# Nanobody mutations against an iron-sulfur cluster assembly accessory protein

The target is an iron-sulfur cluster assembly accessory protein from Mariprofundus.

Target sequence: MDRQIDIELTEAAIARVHKLVSDAGKAGLSLAVRPAGCSGLEYVMDLADAAKESDLVQSYDGFDLYVDAESYASALTGLKLDFQQDALSSAFVYHNPNQEGACGCGESFSVK

Starting nanobody, numbered sequentially: EVQLVESGGGLVQPGGSLTLSCAASGSISDYPLMAWYRQAPGKKRELVAGISIRGIPFYMDSVKGRFTISRDNAKNSVYLQMNSLRAEDTAVYYCAATDKHRPGVQYWGQGTLVTVSS

Folding the sequences together gives this model.
């Protein structure tokens, strides 16, 4: 996989994002962090029509990943994003080398 | 204790080249990202380029195609090759690193001055 940024989406995550983007009629997935209570940061994931000026862009089949450059440099480099679904729940799962150990910083996902 | 030491700054003519070095006191592979920032007089410090622990670089648009970042794990060093320099590249350049234990840039070097002037 030719990557322009060091973020990996698993096949399951790619499939889920593709469906979300297609269903919403958007162009891609936006990813950033913002200040939050536990350890100071939370993930912000949203659907978007285009990259912002400050975004790094990674293309996938059917959508683009837009990553805020400052968020990437400070907190998202090396992130592996997975998607897991079972009979009880489904969720994106973040494996982030910038965050060691479980802090309880789970993420809510909002789609606009 | 982590220390980042920049070197290689100086005066260079427009169109010239310069290589910045950053030596880290610990293993460079312990930092998810190492990056270069710069601050020109009267401006905010801005991200220039970075390279992940897996060796994947990125560049901001203002330097893409002119600058190349690389790392040498054996020497615990990160380099910024700057080509086709312009007056607008004049700034103090800072080496920066994140920490695998917490988010955010945790370590900064003291800076090295690059002046591009005829």
């Amino acid at each position: 996989m030719d990557r322009q940024i060091d973020i990996e989406l698993t096949e399951a995550a790619i499939a889920r994002v593709h469906k979300l983007v297609s269903d919403a009629g958007k162009a891609g997935l936006s990813l950033a962090v913002r200040p939050a209570g536990c350890s100071g940061l939370e993930y912000v994931m949203d659907l978007a029509d285009a990259a912002k000026e400050s975004d790094l862009v990674q293309s996938y089949d059917g959508f683009d990943l837009y990553v805020d450059a400052e968020s990437y440099a400070s907190a998202l480099t090396g992130l592996k994003l997975d998607f897991q679904q079972d009979a009880l729940s489904s969720a994106f799962v973040y494996h982030n080398p910038n965050q060691e150990g479980a802090c309880g910083c789970g993420e809510s996902f909002s789609v606009k | 204790e982590v220390q980042l030491v920049e070197s290689g700054g100086g005066l260079v003519q427009p169109g010239g080249s310069l290589t910045l070095s950053c030596a880290a006191s610990g293993s460079i592979s312990d930092y998810p990202l190492m990056a270069w920032y710069r601050q020109a007089p009267g401006k905010k410090r801005e991200l220039v380029a970075g390279i992940s622990i897996r060796g994947i670089p990125f560049y901001m648009d203002s330097v893409k195609g002119r600058f190349t970042i690389s790392r040498d794990n054996a020497k615990n060093s990160v380099y910024l090759q700057m080509n086709s320099l312009r007056a607008e590249d004049t700034a103090v350049y800072y080496c920066a690193a994140t920490d695998k234990h917490r988010p955010g840039v945790q370590y900064w070097g003291q800076g090295t001055l690059v002046t591009v002037s005829s």

All structures and binding outcomes here are computed, not measured.

## CDR3 and CDR1

Step 1. Predicted affinity after Lys100Arg: essentially unchanged. In CDR3, lysine and arginine alike only graze the target stretch from Pro97 to Glu100. The mutation keeps the positive charge and adds no firm contact, and the starting design remains the baseline.

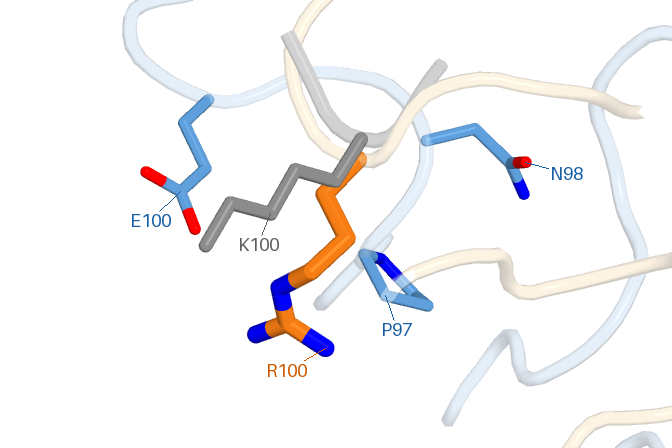
Lys100Arg, with the old side chain in gray, the new one in orange, and target Pro97, Asn98 and Glu100 in blue. Dashes in these pictures mark polar contacts in a single prediction; some don't hold up in repeat predictions, and the text doesn't count them.

Step 2. The computed outcome for Leu33Thr, against the baseline, is a loss. Leu33 in CDR1 rests on target Ala73 and Thr77, while the threonine variant has no reliable placement. A shorter, more polar side chain probably cannot cover this patch.

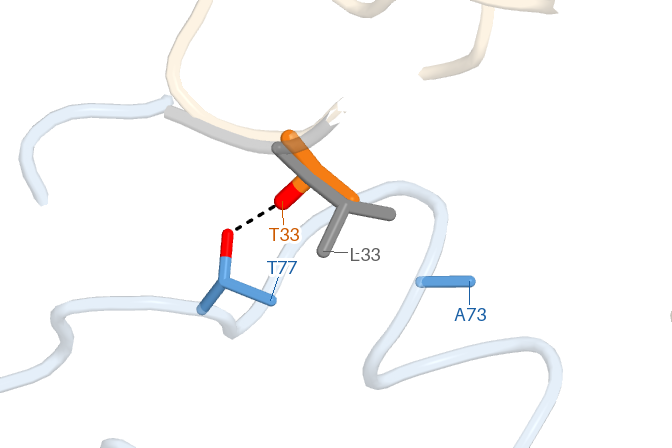
Leu33Thr beside target Ala73 and Thr77.

Step 3. The Pro32Leu variant is predicted to bind better than the baseline. Proline only brushes target Thr77 and Asn98, whereas leucine packs against both and against Pro97, plausibly burying more surface. In CDR3, Thr98 gains a hydrogen bond to the backbone of target Ala73, and Pro103 moves from target Leu41 to Asn98 and Gln99. Leu32 is carried forward.

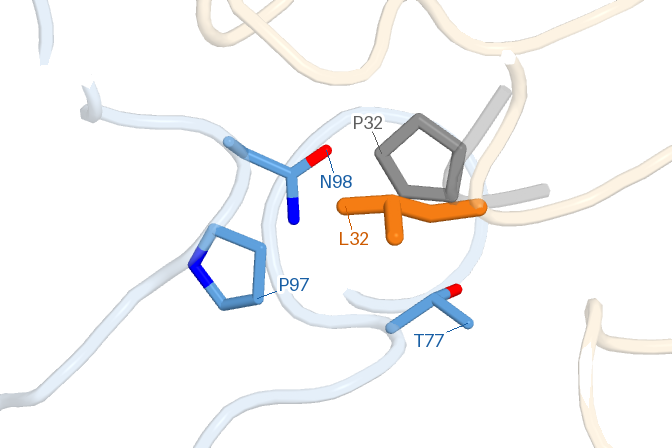
Pro32Leu with target Thr77, Pro97 and Asn98.

## CDR2 at target Asp6

Step 4. Modelled affinity after Ser52Gly: sharply reduced. Ser52 sits against target Asp6 and hydrogen-bonds to it, and the glycine variant cannot be placed with confidence. Glycine removes a hydroxyl well suited to a carboxylate and may also loosen the loop.

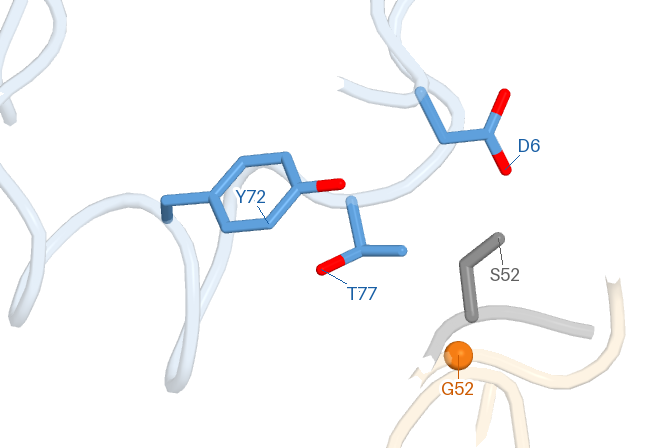
Ser52Gly with target Asp6, Tyr72 and Thr77.

## The loops around target Thr77 and Asn98

Step 5. The predicted outcome for Arg102Asn is a wash. Arg102 in CDR3 hardly reaches target Asn98, and asparagine finds no lasting partner. Binder Leu32 loses target Thr77, and binder Thr98 and Gly104 lose their hydrogen bonds to the target backbone. The contacts do not explain why this costs so little. The baseline keeps Arg102.

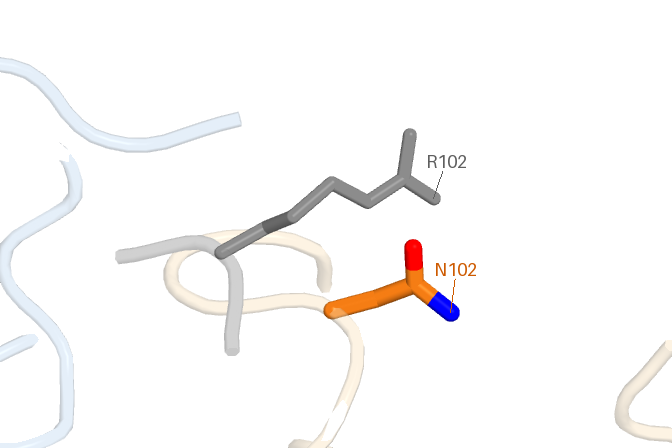
Arg102Asn, with the old binder laid onto the new pose and no target residue near enough to draw.

Step 6. The Leu32Arg variant is expected to bind about as well as the baseline. Arginine gives up target Pro97 but still lies against Thr77 and Asn98, and it hydrogen-bonds to Asn98 and the Ser74 backbone. Contacts also shift in CDR3, and framework Leu47 leaves target Ala73. Polar gains may offset the lost packing, and Leu32 stays.

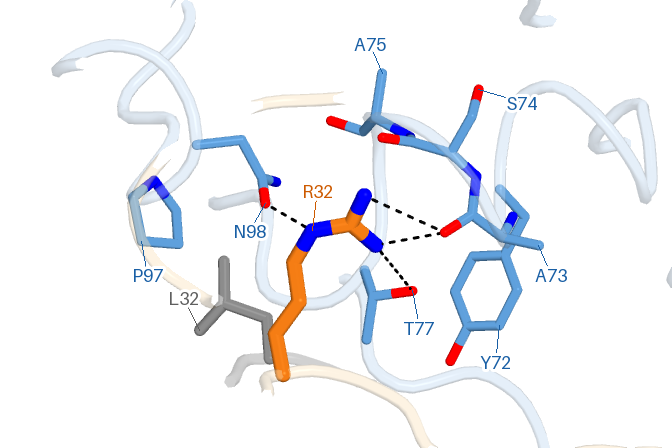
Leu32Arg among target residues including Ser74, Thr77, Pro97 and Asn98.

Step 7. Computed affinity after Leu33Lys: greatly reduced. Leucine's fit against target Ala73 and Thr77 gives way to an uncertain pose. Burying a charge here is probably costly, and together with threonine, lysine suggests that this site prefers a nonpolar side chain.

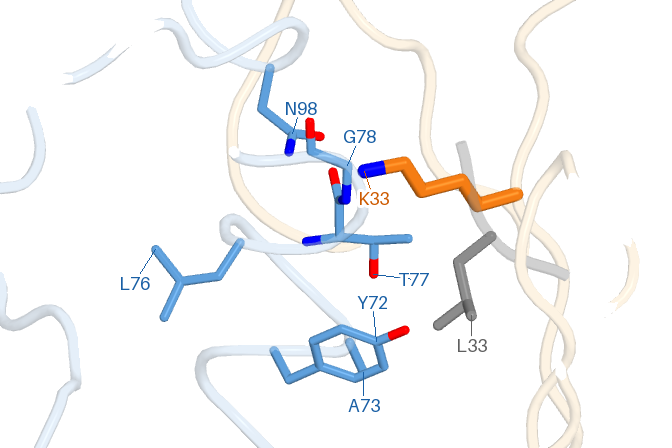
Leu33Lys laid onto the earlier pose, near target Tyr72, Ala73 and Thr77.

Step 8. The modelled outcome for Lys100Trp is a large loss. Lys100 only skims target Pro97 and Asn98, yet tryptophan leaves no dependable binding arrangement. Such light contacts do not explain the drop, which may reflect the ring's bulk or the missing charge.

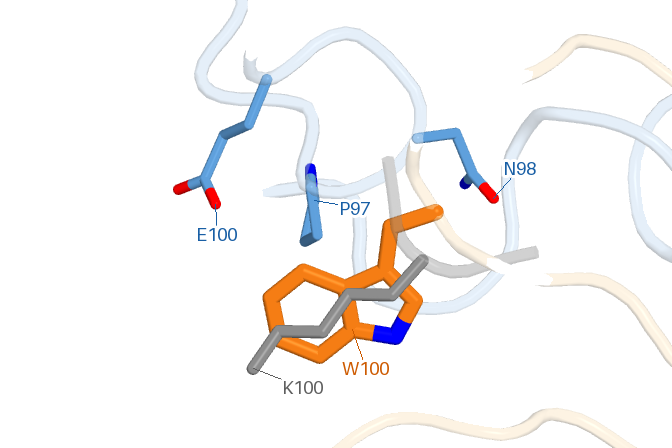
Lys100Trp laid onto the earlier pose, with target Pro97, Asn98 and Glu100.

Step 9. The variant combining Asp30Asn and Lys100Arg is predicted to bind better than the baseline. Binder position 30 has no stable target contact before or after, while Arg100 replaces lysine's glancing contacts with a salt bridge to target Glu100. Binder Pro103 trades target Asn98 and Gln99 for Leu41 and Ala75, and binder Leu32 loses target Thr77.

The salt bridge is a tempting explanation, but Lys100Arg alone makes little difference in the starting design, and Asp30Asn is not tested separately. Neither can take sole credit, and both join the baseline.

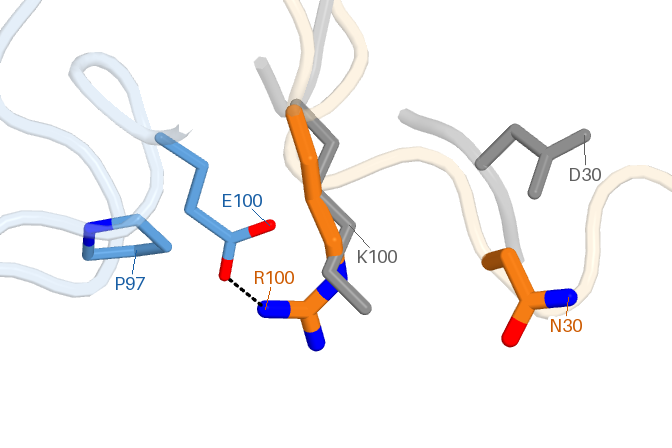
Lys100Arg and Asp30Asn, with target Pro97 and Glu100.

## CDR2 and CDR1

Step 10. Predicted affinity after Pro57Tyr: reduced. Pro57 in CDR2 lightly touches target Gln4, and tyrosine merely grazes Arg3 and Gln4. The contacts offer no clear cause, though proline's rigidity may help position the neighbouring binder residues Ile56 and Phe58.

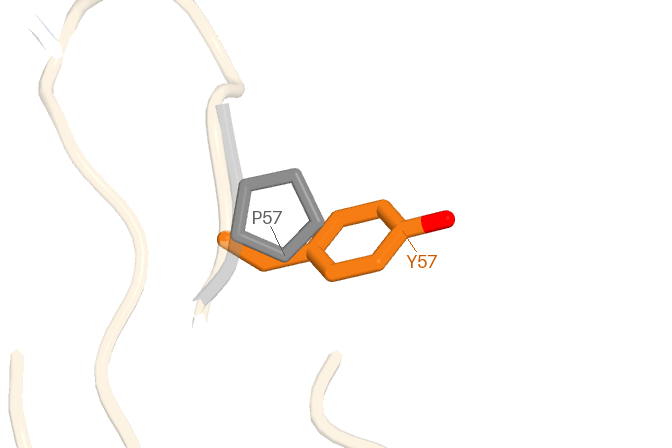
Pro57Tyr, with no target residue close enough to draw.

Step 11. The computed outcome for Leu32Trp, relative to the baseline, is a loss. Leucine now lies against target Pro97 and Asn98, while tryptophan covers Thr77, Gly78 and Pro97 and gives up Asn98. The broad, rigid ring may fit less comfortably despite its reach.

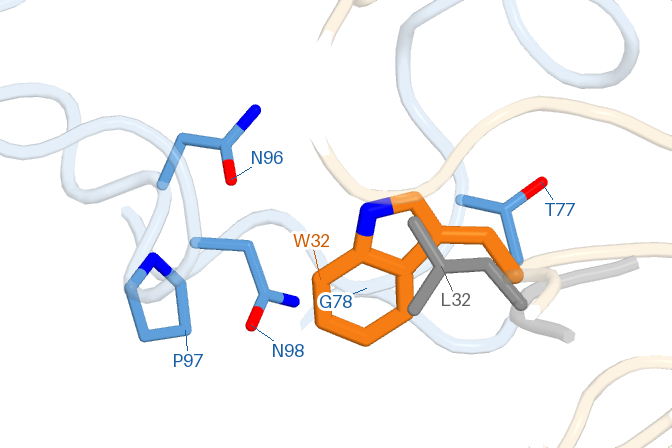
Leu32Trp with target Thr77, Gly78, Asn96, Pro97 and Asn98.

Step 12. The Tyr31Phe variant looks, in the prediction, neither better nor worse than the baseline. Neither ring holds a contact with the target, so the hydroxyl seems dispensable. Among the shifts elsewhere, binder His101 picks up target Pro97 and Glu100, while binder Thr98 loses its bond to target Ala73. Tyr31 stays.

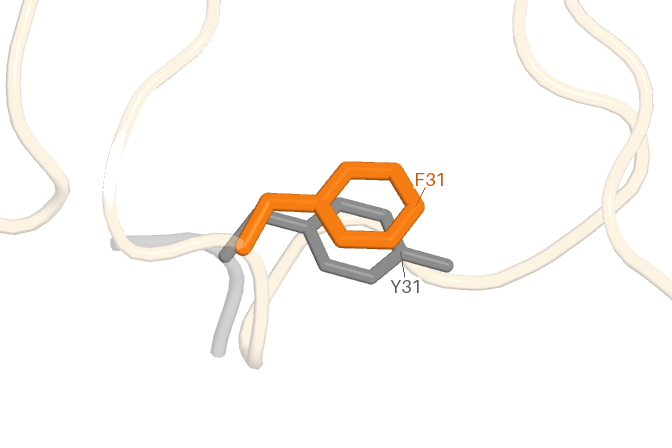
Tyr31Phe, with no target residue within drawing range.

Step 13. Expected affinity after Leu32Arg together with Ile56Phe: greatly reduced. Arg32 again leaves target Pro97, lies against Thr77 and Asn98, and hydrogen-bonds to Asn98 and the Ser74 backbone. In CDR2, Ile56 fits along target Arg3, Gln4, Ile5 and Asp6, but phenylalanine keeps only Arg3 and Asp6. This pair alone cannot show how the cost divides.

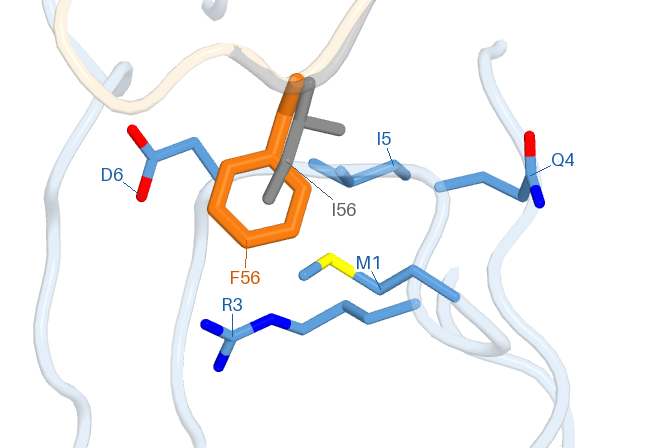
Ile56Phe with target Met1, Arg3, Gln4, Ile5 and Asp6.

Step 14. The predicted outcome for Ile56Phe alone is a loss. Contact with target Gln4 and Ile5 again disappears, suggesting that branched isoleucine follows this loop better than a flat ring does. The drop is smaller than for the pair, so Arg32 appears to add a cost in that setting, although it is neutral in step 6.

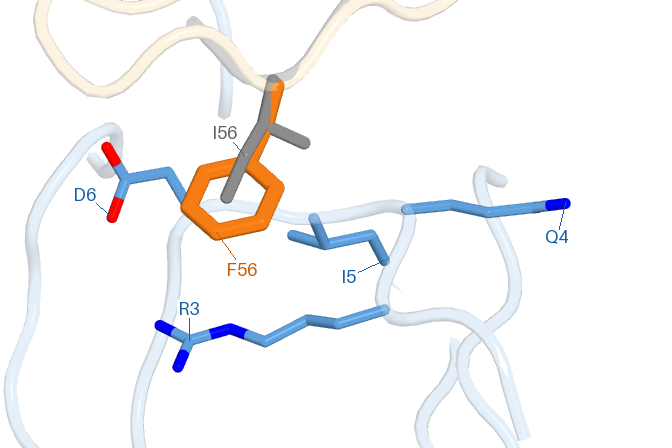
Ile56Phe beside target Arg3, Gln4, Ile5 and Asp6.

## CDR3 near target Glu100 and Ser74

Step 15. The Arg100Ile variant is modelled as a far worse binder than the baseline. Isoleucine cannot form arginine's salt bridge to target Glu100, and no trustworthy pose emerges. Both nonpolar replacements at this position fare badly, which points to a preference for positive charge.

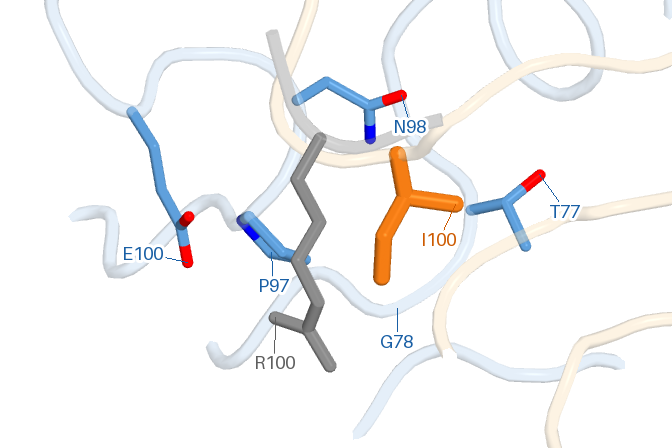
Arg100Ile laid onto the earlier pose, near target Pro97, Asn98 and Glu100.

Step 16. The computed outcome for Thr98Asn, against the baseline, is a gain. Threonine hydrogen-bonds to the backbone of target Ala73, whereas asparagine rests on target Ser74 and hydrogen-bonds to the target's own Asn98. Its amide reaches farther than the hydroxyl, which may suit these polar neighbours.

Elsewhere, framework Tyr37 gains a hydrogen bond to target Glu70, binder Leu33 adds target Tyr72, and binder Leu32 trades target Asn98 for Thr77. Binder Leu47 and Arg54 lose some packing. The benefit may therefore be spread across the interface, and the mutation is kept.

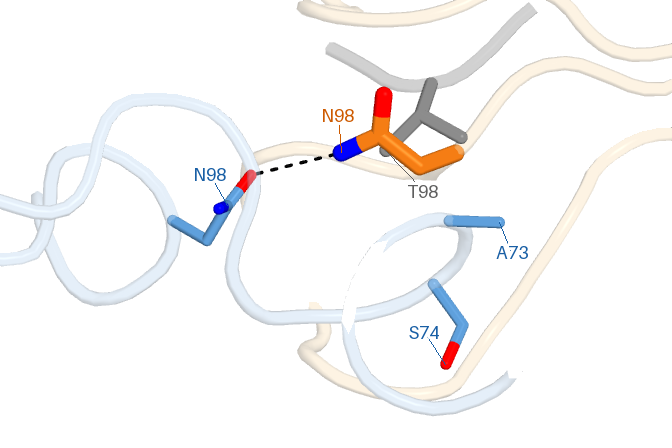
Thr98Asn with target Ala73, Ser74 and Asn98.

## The whole interface

The best design carries Asp30Asn, Pro32Leu, Thr98Asn and Lys100Arg. It is predicted to bind far better than the starting nanobody, with a confidently modelled interface.

Final sequence: EVQLVESGGGLVQPGGSLTLSCAASGSISNYLLMAWYRQAPGKKRELVAGISIRGIPFYMDSVKGRFTISRDNAKNSVYLQMNSLRAEDTAVYYCAANDRHRPGVQYWGQGTLVTVSS

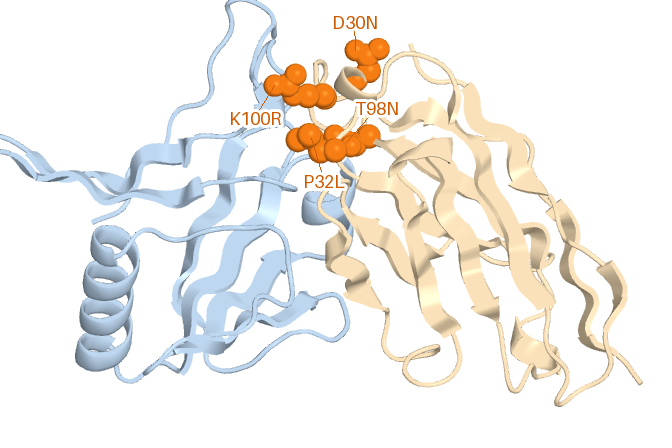
The final complex, with the target in pale blue, the binder in pale orange, and side chains that differ from the start as orange spheres.

The predictions favor medium-sized aliphatic side chains at the tested packing sites: Leu32 against target Thr77 and Pro97, Leu33 against target Tyr72, Ala73 and Thr77, and Ile56 along target Arg3 to Asp6. They also favor matched polar partners: Ser52 for target Asp6, asparagine at binder position 98 for target Asn98, and a positive residue at binder position 100 for target Glu100. Binder Tyr37, Arg54, Phe58 and Gly104 contact target Glu70, Asp6, Tyr72 and Ser74 respectively, but their importance is untested.

Binder positions 31 and 102 tolerate the replacements tried. The predictions argue against large aromatic rings at 32 and 56, polar or charged residues at 33, glycine at 52, tyrosine in place of Pro57, and nonpolar side chains at 100.